# Reading an antibody interface on CMM74_00840, mutation by mutation

The surface in question belongs to UPF0102 protein CMM74_00840 from Alphaproteobacteria. One face of a helix, two stretches of strand and several loops form a mixed patch on it: greasy in places, acidic in others, with some basic and aromatic side chains at the edges. The binder is an antibody Fv, a heavy and a light variable domain.

No one has made or tested any binder described here; every structure and every effect on binding is computed.

Target: MALSVGKKEYRARYQAWQFGLIAEGLAALMLRLKGYRILARRFRTPSGEIDLAAGRDRTVAFLEVKARSNFTAAAAVTATQHRRIERAAELFLAQYPKFHGFDYHFDLVAVMPWRLPRHLPDAWRQDM

Starting design: VH: QVQLVQSGGGVVQPGRSLKLSCLASGYYISHYAMNWVKQRPGRGLEWIGRINSLLGIKHYNQDFKDRFTISRDKSKNTLYLQMNSLRPEDTAVYYCARNYDHTLRDWGQGTLVTVSS VL: DIQMTQSPSTLSASVGDRVTITCKASENINTFLSWYQQKPGKAPKLLIYGASNLQTGVPSRFSGSGSGTDFTLTISSLQPDDFATYYCGQNYKIPLTFGQGTKVEVK

Co-folded model of the target and the binder:
């Protein structure tokens, strides 16, 4: 009973981790099909993280990839997520001066089972 | 809904200074480049400069960079234009504008600055 | 700096006329060209972005075309609300620059 519960929790976390990797790969593919060049994956810092950074036409998009069972859950954003992606974006730009002077977007990619990924530009707003 | 509400204009004497404000709502001011644009009475549009998004890198039209300074306060979501050593030719309406997708998409209502003796 | 040249500077037209305004850039700006409308006492209003994309809320009688150096704004059937000054502006390189404006006035 106890070992079965622990093994079930371990499998669930492992499957969620693998689903996140698949979702990120699908998001990256979708972005490439839209003409983006992937600049970074899983850019992590002590204060925040970016799942994908992608460039197109003097623009850098900083993206969160959310994989959920439905669109409402996948499209949900929070102020905490905003602060984390913003802080990571600042560090990314500090390391890559060639992108200074570009436009920057903070976008979301919603990934759901059995559906095409959806790109949600400018997903965070001040009053959320 | 994006809104830019401007304030801080008025009549000032030559040689004096003035600070214009542009309060943004509906978005985080640090996410987009913010611009100042000058329009003299009966004249066209002249770009003054901008403060870039996240890192706050500033770029100026050479005609203004010695006397005008752009700044922002992220906690107040407000853009500023500090204008020093004002001259009669600085008499104009001054607009703030948000850069989005390589265009000046959203504009403030404008602030009249009149420099006269 | 990229010089933007509009023509004509002034255009007299009647309601119902087809109006065409041109804008030339001194160097290739791809499609980083916007068209703005301005009425007296008001801020400029975005009409067209990316050379040809109609901004939300702008009537479909407005259209834009061009790429590279030559750009055109067209009003298919001029309405009373369209008497205004029009500017093109490039956002390809700093400094951002605008055309000198085209005033569309009643004939």

Numbering runs sequentially along each chain. Binder residues are always labelled heavy or light, and all others belong to the target.

In the starting model, heavy CDR-H1 and CDR-H2 lie over the helix residues His82, Glu86, Ala89, Glu90 and Leu93 and the strand residues Tyr104 and Phe106. Heavy CDR-H3 reaches Asp57, Arg58, Thr59 and Asp103, while light Phe32 rests against Asp57. Each round below changes one or two residues of the current reference, the best design so far. A variant replaces the reference only if it is predicted to bind better.

## Round 1: heavy S53P and heavy H102N

Heavy Ser53, in CDR-H2, packs against the target's Tyr104. Heavy His102, in CDR-H3, is busier: its side chain hydrogen-bonds to Thr59, Asp103 and the backbone of Asp57, and it packs on Arg58 and Asp103. Its own backbone also bonds to Asp103.

The predicted affinity of the S53P/H102N variant, set against the starting design, comes out ahead, and it becomes the reference. Heavy Pro53 still packs on Tyr104, but heavy Asn102 keeps only the backbone bond to Asp103. Elsewhere, heavy Tyr28 now packs on Trp124, heavy Tyr100 bonds to Asp122 and heavy Asp101 bonds to His105. These new contacts may offset what His102 gave up, though the pair cannot be separated.

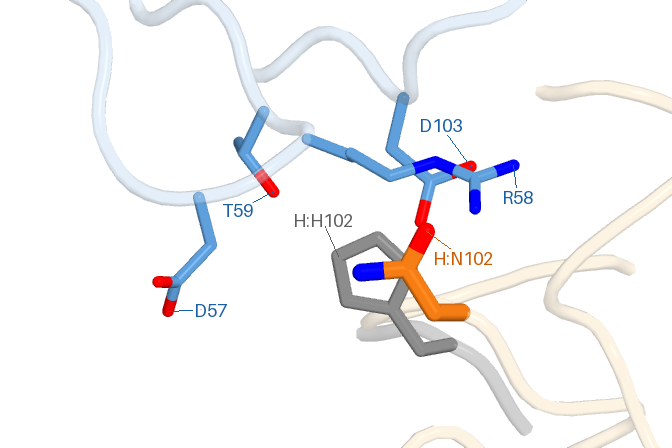
Heavy H102N beside the target's Asp57, Arg58, Thr59 and Asp103, with the old side chain in gray, the new one in orange and the target residues in blue. The close-ups each come from a single predicted structure, whose polar contacts are dashed; only those that persist from model to model count as bonds in the text.

## Round 2: heavy Y28R and light F32E

Heavy Tyr28, in CDR-H1, packs on His82, Trp124, Arg125 and Gln126, and its side chain bonds to the backbone of Arg125. Light Phe32, in CDR-L1, packs on Arg58.

Introduced into the reference, Y28R with F32E produces a predicted loss in binding to the target, so the reference stays. The model finds no reliable placement for either new side chain. A likely factor is that arginine at heavy 28 swaps an aromatic ring for a positive charge close to the target's own Arg125. The share due to light Glu32 remains unknown.

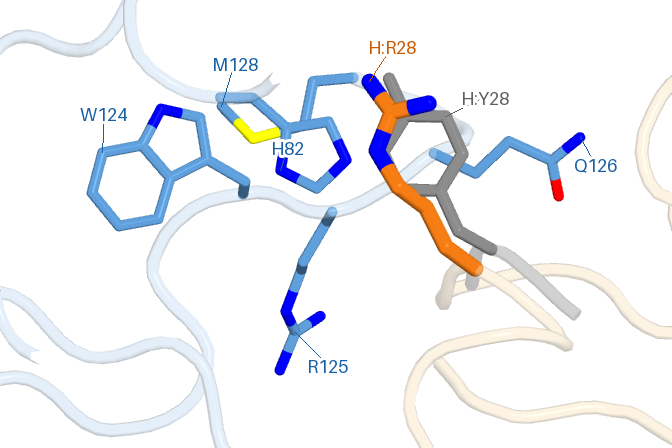
Heavy Y28R beside the target's His82, Trp124, Arg125, Gln126 and Met128.

## Round 3: light Y92F

Light Tyr92 sits in CDR-L3, where its backbone hydrogen-bonds to the target's Arg58. The mutation removes only the side chain's hydroxyl.

The Y92F variant: no gain, no loss, by prediction. The reference is unchanged. Light Phe92 keeps the backbone bond to Arg58, although heavy Arg50 loses a bond to the backbone of Gly101 and heavy Leu55 loses its packing on Leu93. The hydroxyl had no contact of its own in the model, which probably explains why removing it costs so little.

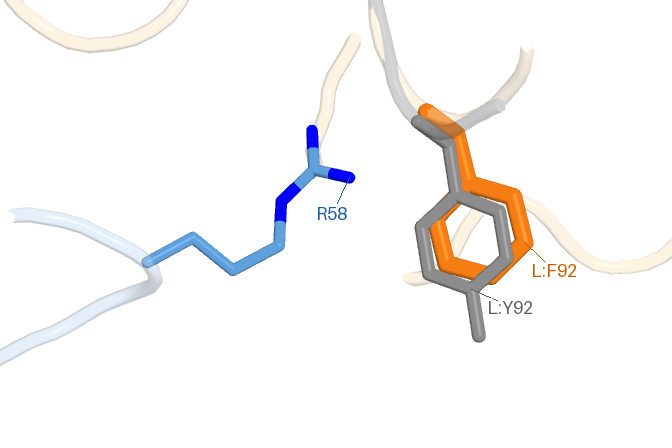
Light Y92F beside the target's Arg58.

## Round 4: light T31H

Light Thr31, in CDR-L1, makes no lasting contact with the target.

If we introduce T31H, what we will see is tighter predicted binding, and the variant becomes the reference. Light His31 now hydrogen-bonds to the target's Asp57. Histidine is polar and can carry a positive charge, so it plausibly suits an acidic neighbour. As the only change in this round, it earns the credit itself.

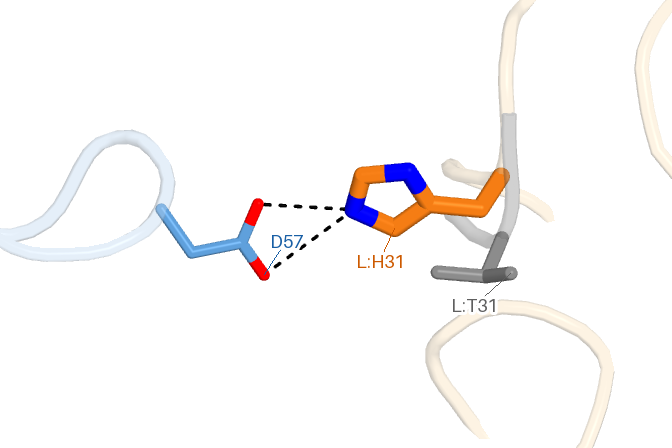
Light T31H beside the target's Asp57.

## Round 5: heavy H31Y

Heavy His31, in CDR-H1, hydrogen-bonds to the target's His82 and packs on both His82 and Phe106.

The predicted affinity of the H31Y variant, set against the reference, comes out behind, and the mutation is not carried forward. Yet heavy Tyr31 keeps the bond to His82, adds one to Glu86, and packs on His82, Glu86 and Phe106. The one listed loss is the bond from neighbouring heavy Ser30 to Glu86. The contacts do not explain the result; a longer contact list is no guarantee of better predicted binding.

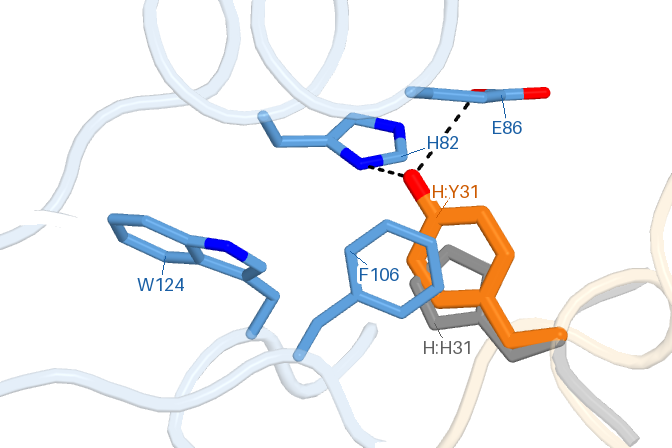
Heavy H31Y beside the target's His82, Glu86, Phe106 and Trp124.

## Round 6: heavy H31R and heavy N102G

Heavy His31 has the same contacts with His82 and Phe106 as before. Heavy Asn102, in CDR-H3, now bonds through its side chain to the backbone of Asp57 and through its own backbone to Asp103.

Introduced into the reference, H31R with N102G produces a large predicted loss in binding to the target, and the reference stands. Neither new residue has a dependable position in the model. Glycine has no side chain with which to replace asparagine's bond to Asp57, which may contribute. How much of the damage belongs to heavy Arg31 cannot be told.

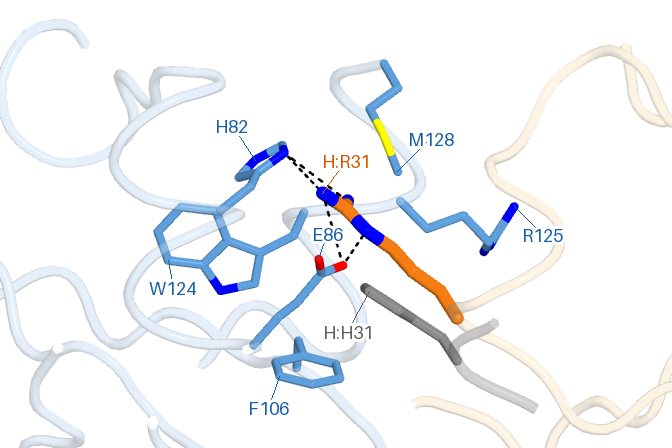
Heavy H31R beside the target's His82, Glu86, Phe106, Trp124, Arg125 and Met128.

## Round 7: heavy Y32F and heavy L54R

Heavy Tyr32, in CDR-H1, hydrogen-bonds to the target's Asp122. Heavy Leu54, in CDR-H2, packs across Glu86, Ala89, Glu90, Leu93, Tyr104 and Phe106.

The Y32F/L54R variant: drop; it is predicted to bind the target far worse. The reference remains. The model cannot place either replacement with confidence. Arginine puts a charge where leucine met Ala89, Leu93 and Phe106, a poor match that probably outweighs any attraction to the nearby glutamates. Still, the two mutations were modelled only together.

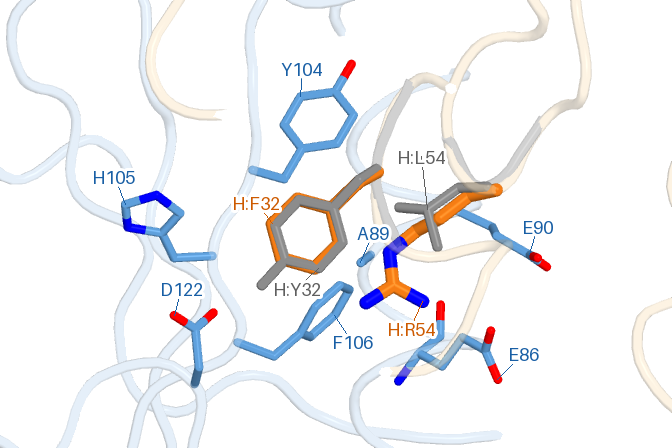
Heavy L54R and Y32F, laid onto the earlier design's pose, beside the target's Glu86, Ala89, Glu90, Tyr104, His105, Phe106 and Asp122.

## Round 8: heavy Y28E and heavy L55A

Heavy Tyr28 packs on His82, Trp124, Arg125 and Gln126 and bonds to the backbone of Arg125. Heavy Leu55, in CDR-H2, packs on Leu93 and His100.

If we introduce Y28E and L55A, what we will see is much looser predicted binding, so the reference is kept. Neither Glu28 nor Ala55 settles into a trustworthy pose. Both replacements are smaller than the originals and offer less surface for packing, a plausible source of the loss. The round does not show which matters more.

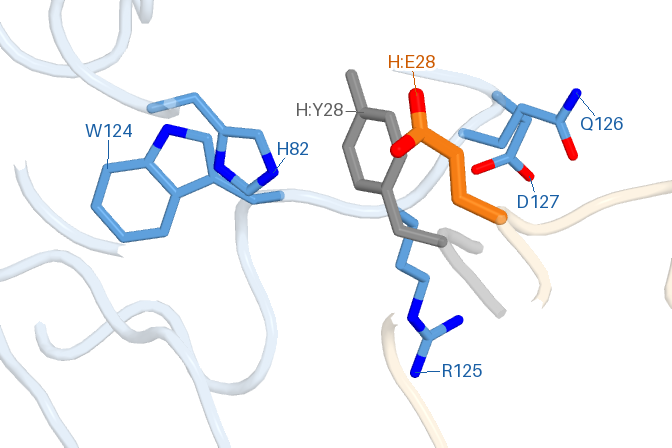
Heavy Y28E beside the target's His82, Trp124, Arg125, Gln126 and Asp127.

## Round 9: heavy Y27F and heavy N99K

Heavy Tyr27, in CDR-H1, only grazes the target's Gln126. Heavy Asn99, in CDR-H3, has an equally light touch on Asp103.

The predicted affinity of the Y27F/N99K variant, set against the reference, comes out ahead, and it takes over as the reference. Heavy Phe27 still just brushes Gln126, whereas heavy Lys99 packs on Asp103 and forms a salt bridge with it. Heavy Gly26 gains a backbone bond to Gln126, heavy His31 a bond to Glu86, and light Tyr92 packing on Arg58. Heavy Tyr28 loses Trp124, and heavy Asn77 loses its packing on Gln126. The pairing of opposite charges at Asp103 is the likeliest contributor, though Phe27 came along with it.

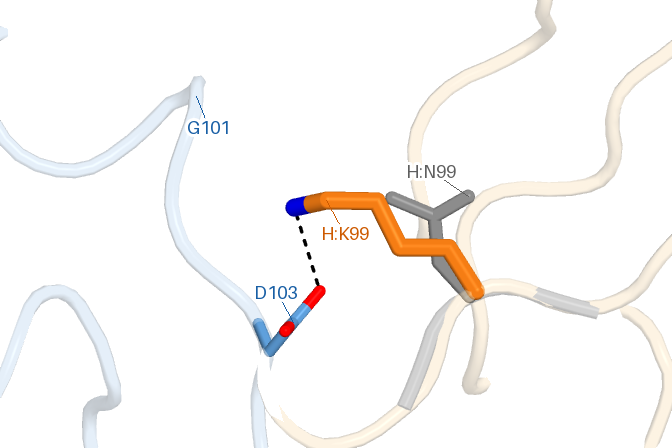
Heavy N99K beside the target's Gly101 and Asp103.

## Round 10: heavy L54A and light Y92F

Heavy Leu54 now packs on Glu90, Leu93, Tyr104 and Phe106. Light Tyr92 packs on Arg58 and holds it with a backbone hydrogen bond.

Introduced into the reference, L54A with Y92F produces a large predicted loss in binding to the target, and neither mutation is retained. Heavy Ala54 touches only Glu90, and light Phe92 keeps its backbone bond but not its packing. Heavy His31 loses Glu86 and heavy Tyr100 loses Asp122, despite a new salt bridge from heavy Lys74 to Glu90 and renewed packing of heavy Tyr28 on Trp124. Alanine is probably too small to fill leucine's place. Y92F alone was neutral in Round 3, which points towards L54A, but that test used an earlier reference.

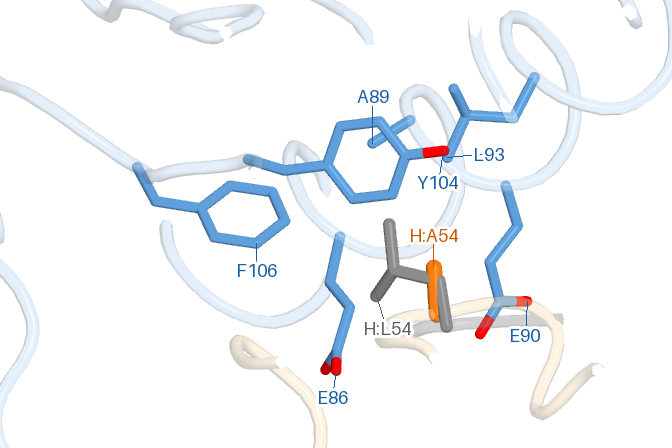
Heavy L54A beside the target's Glu86, Ala89, Glu90, Leu93, Tyr104 and Phe106.

## Round 11: heavy Y32F and heavy K99R

Heavy Tyr32 hydrogen-bonds to Asp122, and heavy Lys99 packs on and forms a salt bridge with Asp103.

The Y32F/K99R variant: no gain, no loss, as far as the prediction can tell. The reference stays. Heavy Phe32 merely skims Tyr104 and Asp122. Heavy Arg99 keeps the salt bridge and packing and adds bonds to the backbone of Gly101 and Phe102. Heavy Tyr28 regains Trp124, but heavy Asn52 loses the backbone of His100 and heavy Asn102 that of Asp57. Arginine preserves the positive charge facing Asp103, which may be why the balance holds.

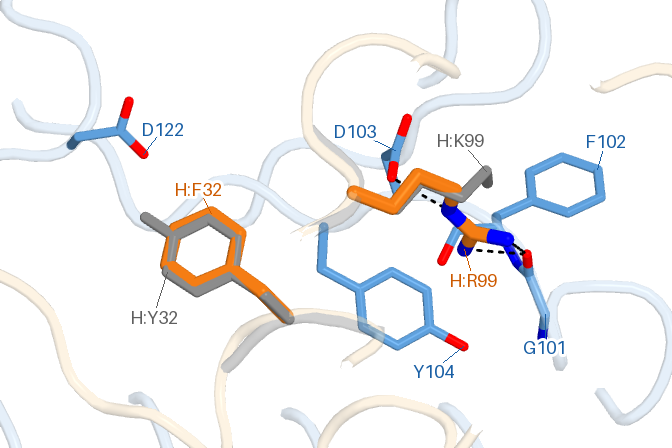
Heavy K99R and Y32F beside the target's Gly101, Phe102, Asp103, Tyr104 and Asp122.

## Round 12: heavy K58T and heavy K99S

Heavy Lys58, in CDR-H2, has no lasting contact with the target. Heavy Lys99 has its packing and salt bridge with Asp103.

If we introduce K58T and K99S, what we will see is far looser predicted binding; the reference holds. Heavy Thr58 is as uninvolved as the lysine was, and heavy Ser99 scarcely reaches Asp103. Also gone are heavy His31's bond to Glu86, heavy Tyr100's bond to Asp122 and light Tyr92's packing on Arg58, while heavy Tyr28 gains Trp124. Serine carries no charge to pair with Asp103, a probable part of the loss, although K58T is not excluded.

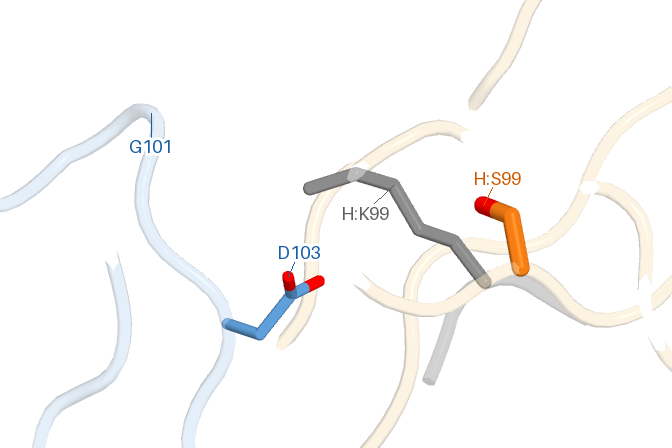
Heavy K99S beside the target's Gly101 and Asp103.

## Round 13: heavy H31Q and heavy D101T

Heavy His31 bonds to His82 and Glu86 and packs on His82 and Phe106. Heavy Asp101, in CDR-H3, bonds to His105 through its side chain and to Asp103 through its backbone.

The predicted affinity of the H31Q/D101T variant, set against the reference, comes out behind, and the reference is unchanged. Heavy Gln31 keeps the bond to His82 and the packing on Phe106 but loses the rest. Heavy Thr101 keeps only its backbone bond. Heavy Tyr28 shifts too, gaining Met128 but losing His82 and Arg125. Glutamine lacks histidine's aromatic ring, which may weaken the packing; the two mutations' shares stay unresolved.

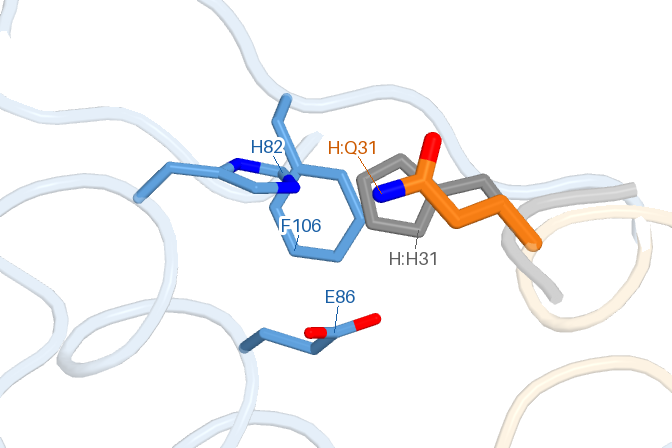
Heavy H31Q beside the target's His82, Glu86 and Phe106.

## Round 14: heavy Y32S and heavy N52D

Heavy Tyr32 hydrogen-bonds to Asp122. Heavy Asn52, in CDR-H2, bonds to the backbone of His100.

Introduced into the reference, Y32S with N52D produces a predicted gain in binding to the target, and the variant becomes the new reference. Oddly, both direct bonds vanish: heavy Ser32 has no lasting contact, and heavy Asp52 just grazes Gly101. Heavy Tyr28 regains Trp124, heavy Tyr100 bonds to His105, and heavy Asn77 trades a hydrogen bond to Gln126 for packing. Against that, heavy Gly26 loses Gln126 and heavy Leu55 loses Leu93. The contacts do not clearly account for the gain.

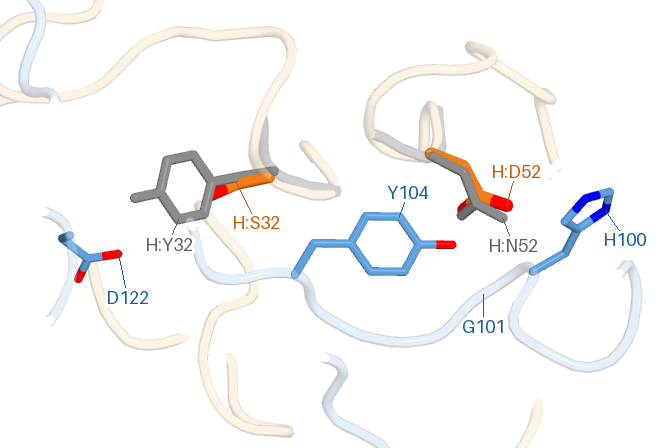
Heavy N52D and Y32S beside the target's His100, Gly101, Tyr104 and Asp122.

## Round 15: heavy D52Q and heavy L55S

Heavy Asp52 grazes Gly101, and heavy Leu55 packs on His100.

The D52Q/L55S variant: no gain, no loss in predicted binding, so the reference is retained. Heavy Gln52 lightly touches His100 and Gly101, while heavy Ser55 touches nothing steadily. Heavy Ser30 loses Glu86, heavy Leu54 loses Leu93 and heavy Tyr100 loses His105. With so much lost, the contacts leave the even result unexplained.

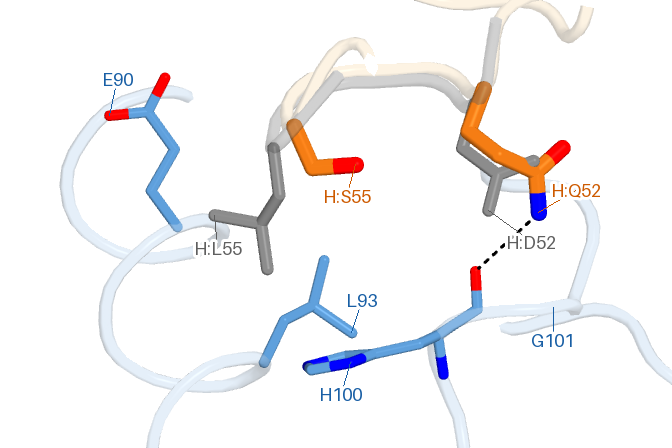
Heavy L55S and D52Q beside the target's Glu90, Leu93, His100 and Gly101.

## The design that stands at the end

The overall best is the Round 14 variant, predicted to bind far better than the starting design. It carries heavy Y27F, Y32S, N52D, S53P, N99K and H102N, plus light T31H.

Final design: VH: QVQLVQSGGGVVQPGRSLKLSCLASGFYISHSAMNWVKQRPGRGLEWIGRIDPLLGIKHYNQDFKDRFTISRDKSKNTLYLQMNSLRPEDTAVYYCARKYDNTLRDWGQGTLVTVSS VL: DIQMTQSPSTLSASVGDRVTITCKASENINHFLSWYQQKPGKAPKLLIYGASNLQTGVPSRFSGSGSGTDFTLTISSLQPDDFATYYCGQNYKIPLTFGQGTKVEVK

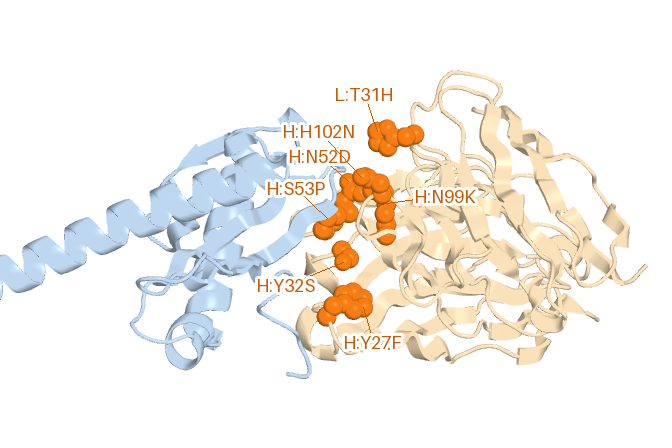
The whole final complex, with the target in pale blue, the binder in pale orange and the side chains that differ from the start as orange spheres.

## What this target wants from a binder

The predictions favor a leucine at heavy 54, set among Leu93, Tyr104 and Phe106. Both the charged and the shortened replacement came with large losses, each alongside another mutation. Heavy 28 favors tyrosine, packed against His82, Trp124, Arg125 and Gln126; neither arginine nor glutamate served there, again in paired tests. Heavy 31 favors histidine: tyrosine alone was worse, and arginine and glutamine appeared only in losing pairs.

Acidic Asp103 calls for a positive charge at heavy 99, where lysine and arginine both looked suitable and serine did not. Asp57 welcomes histidine at light 31, the clearest single-mutation gain. Near Arg58, light 92 tolerates either tyrosine or phenylalanine when changed alone.

Other positions deserve lighter conclusions. The bond from heavy Tyr32 to Asp122 looks dispensable, since serine there joined a winning pair. Heavy 55 is ambiguous: alanine accompanied a large loss, serine an even result. At heavy 102, asparagine was part of a gain and glycine part of a large loss.

What the predictions advise against is charge or a small side chain at heavy 54, loss of the aromatic ring at heavy 28, and an uncharged residue facing Asp103. They also caution against judging a mutation by its contacts alone.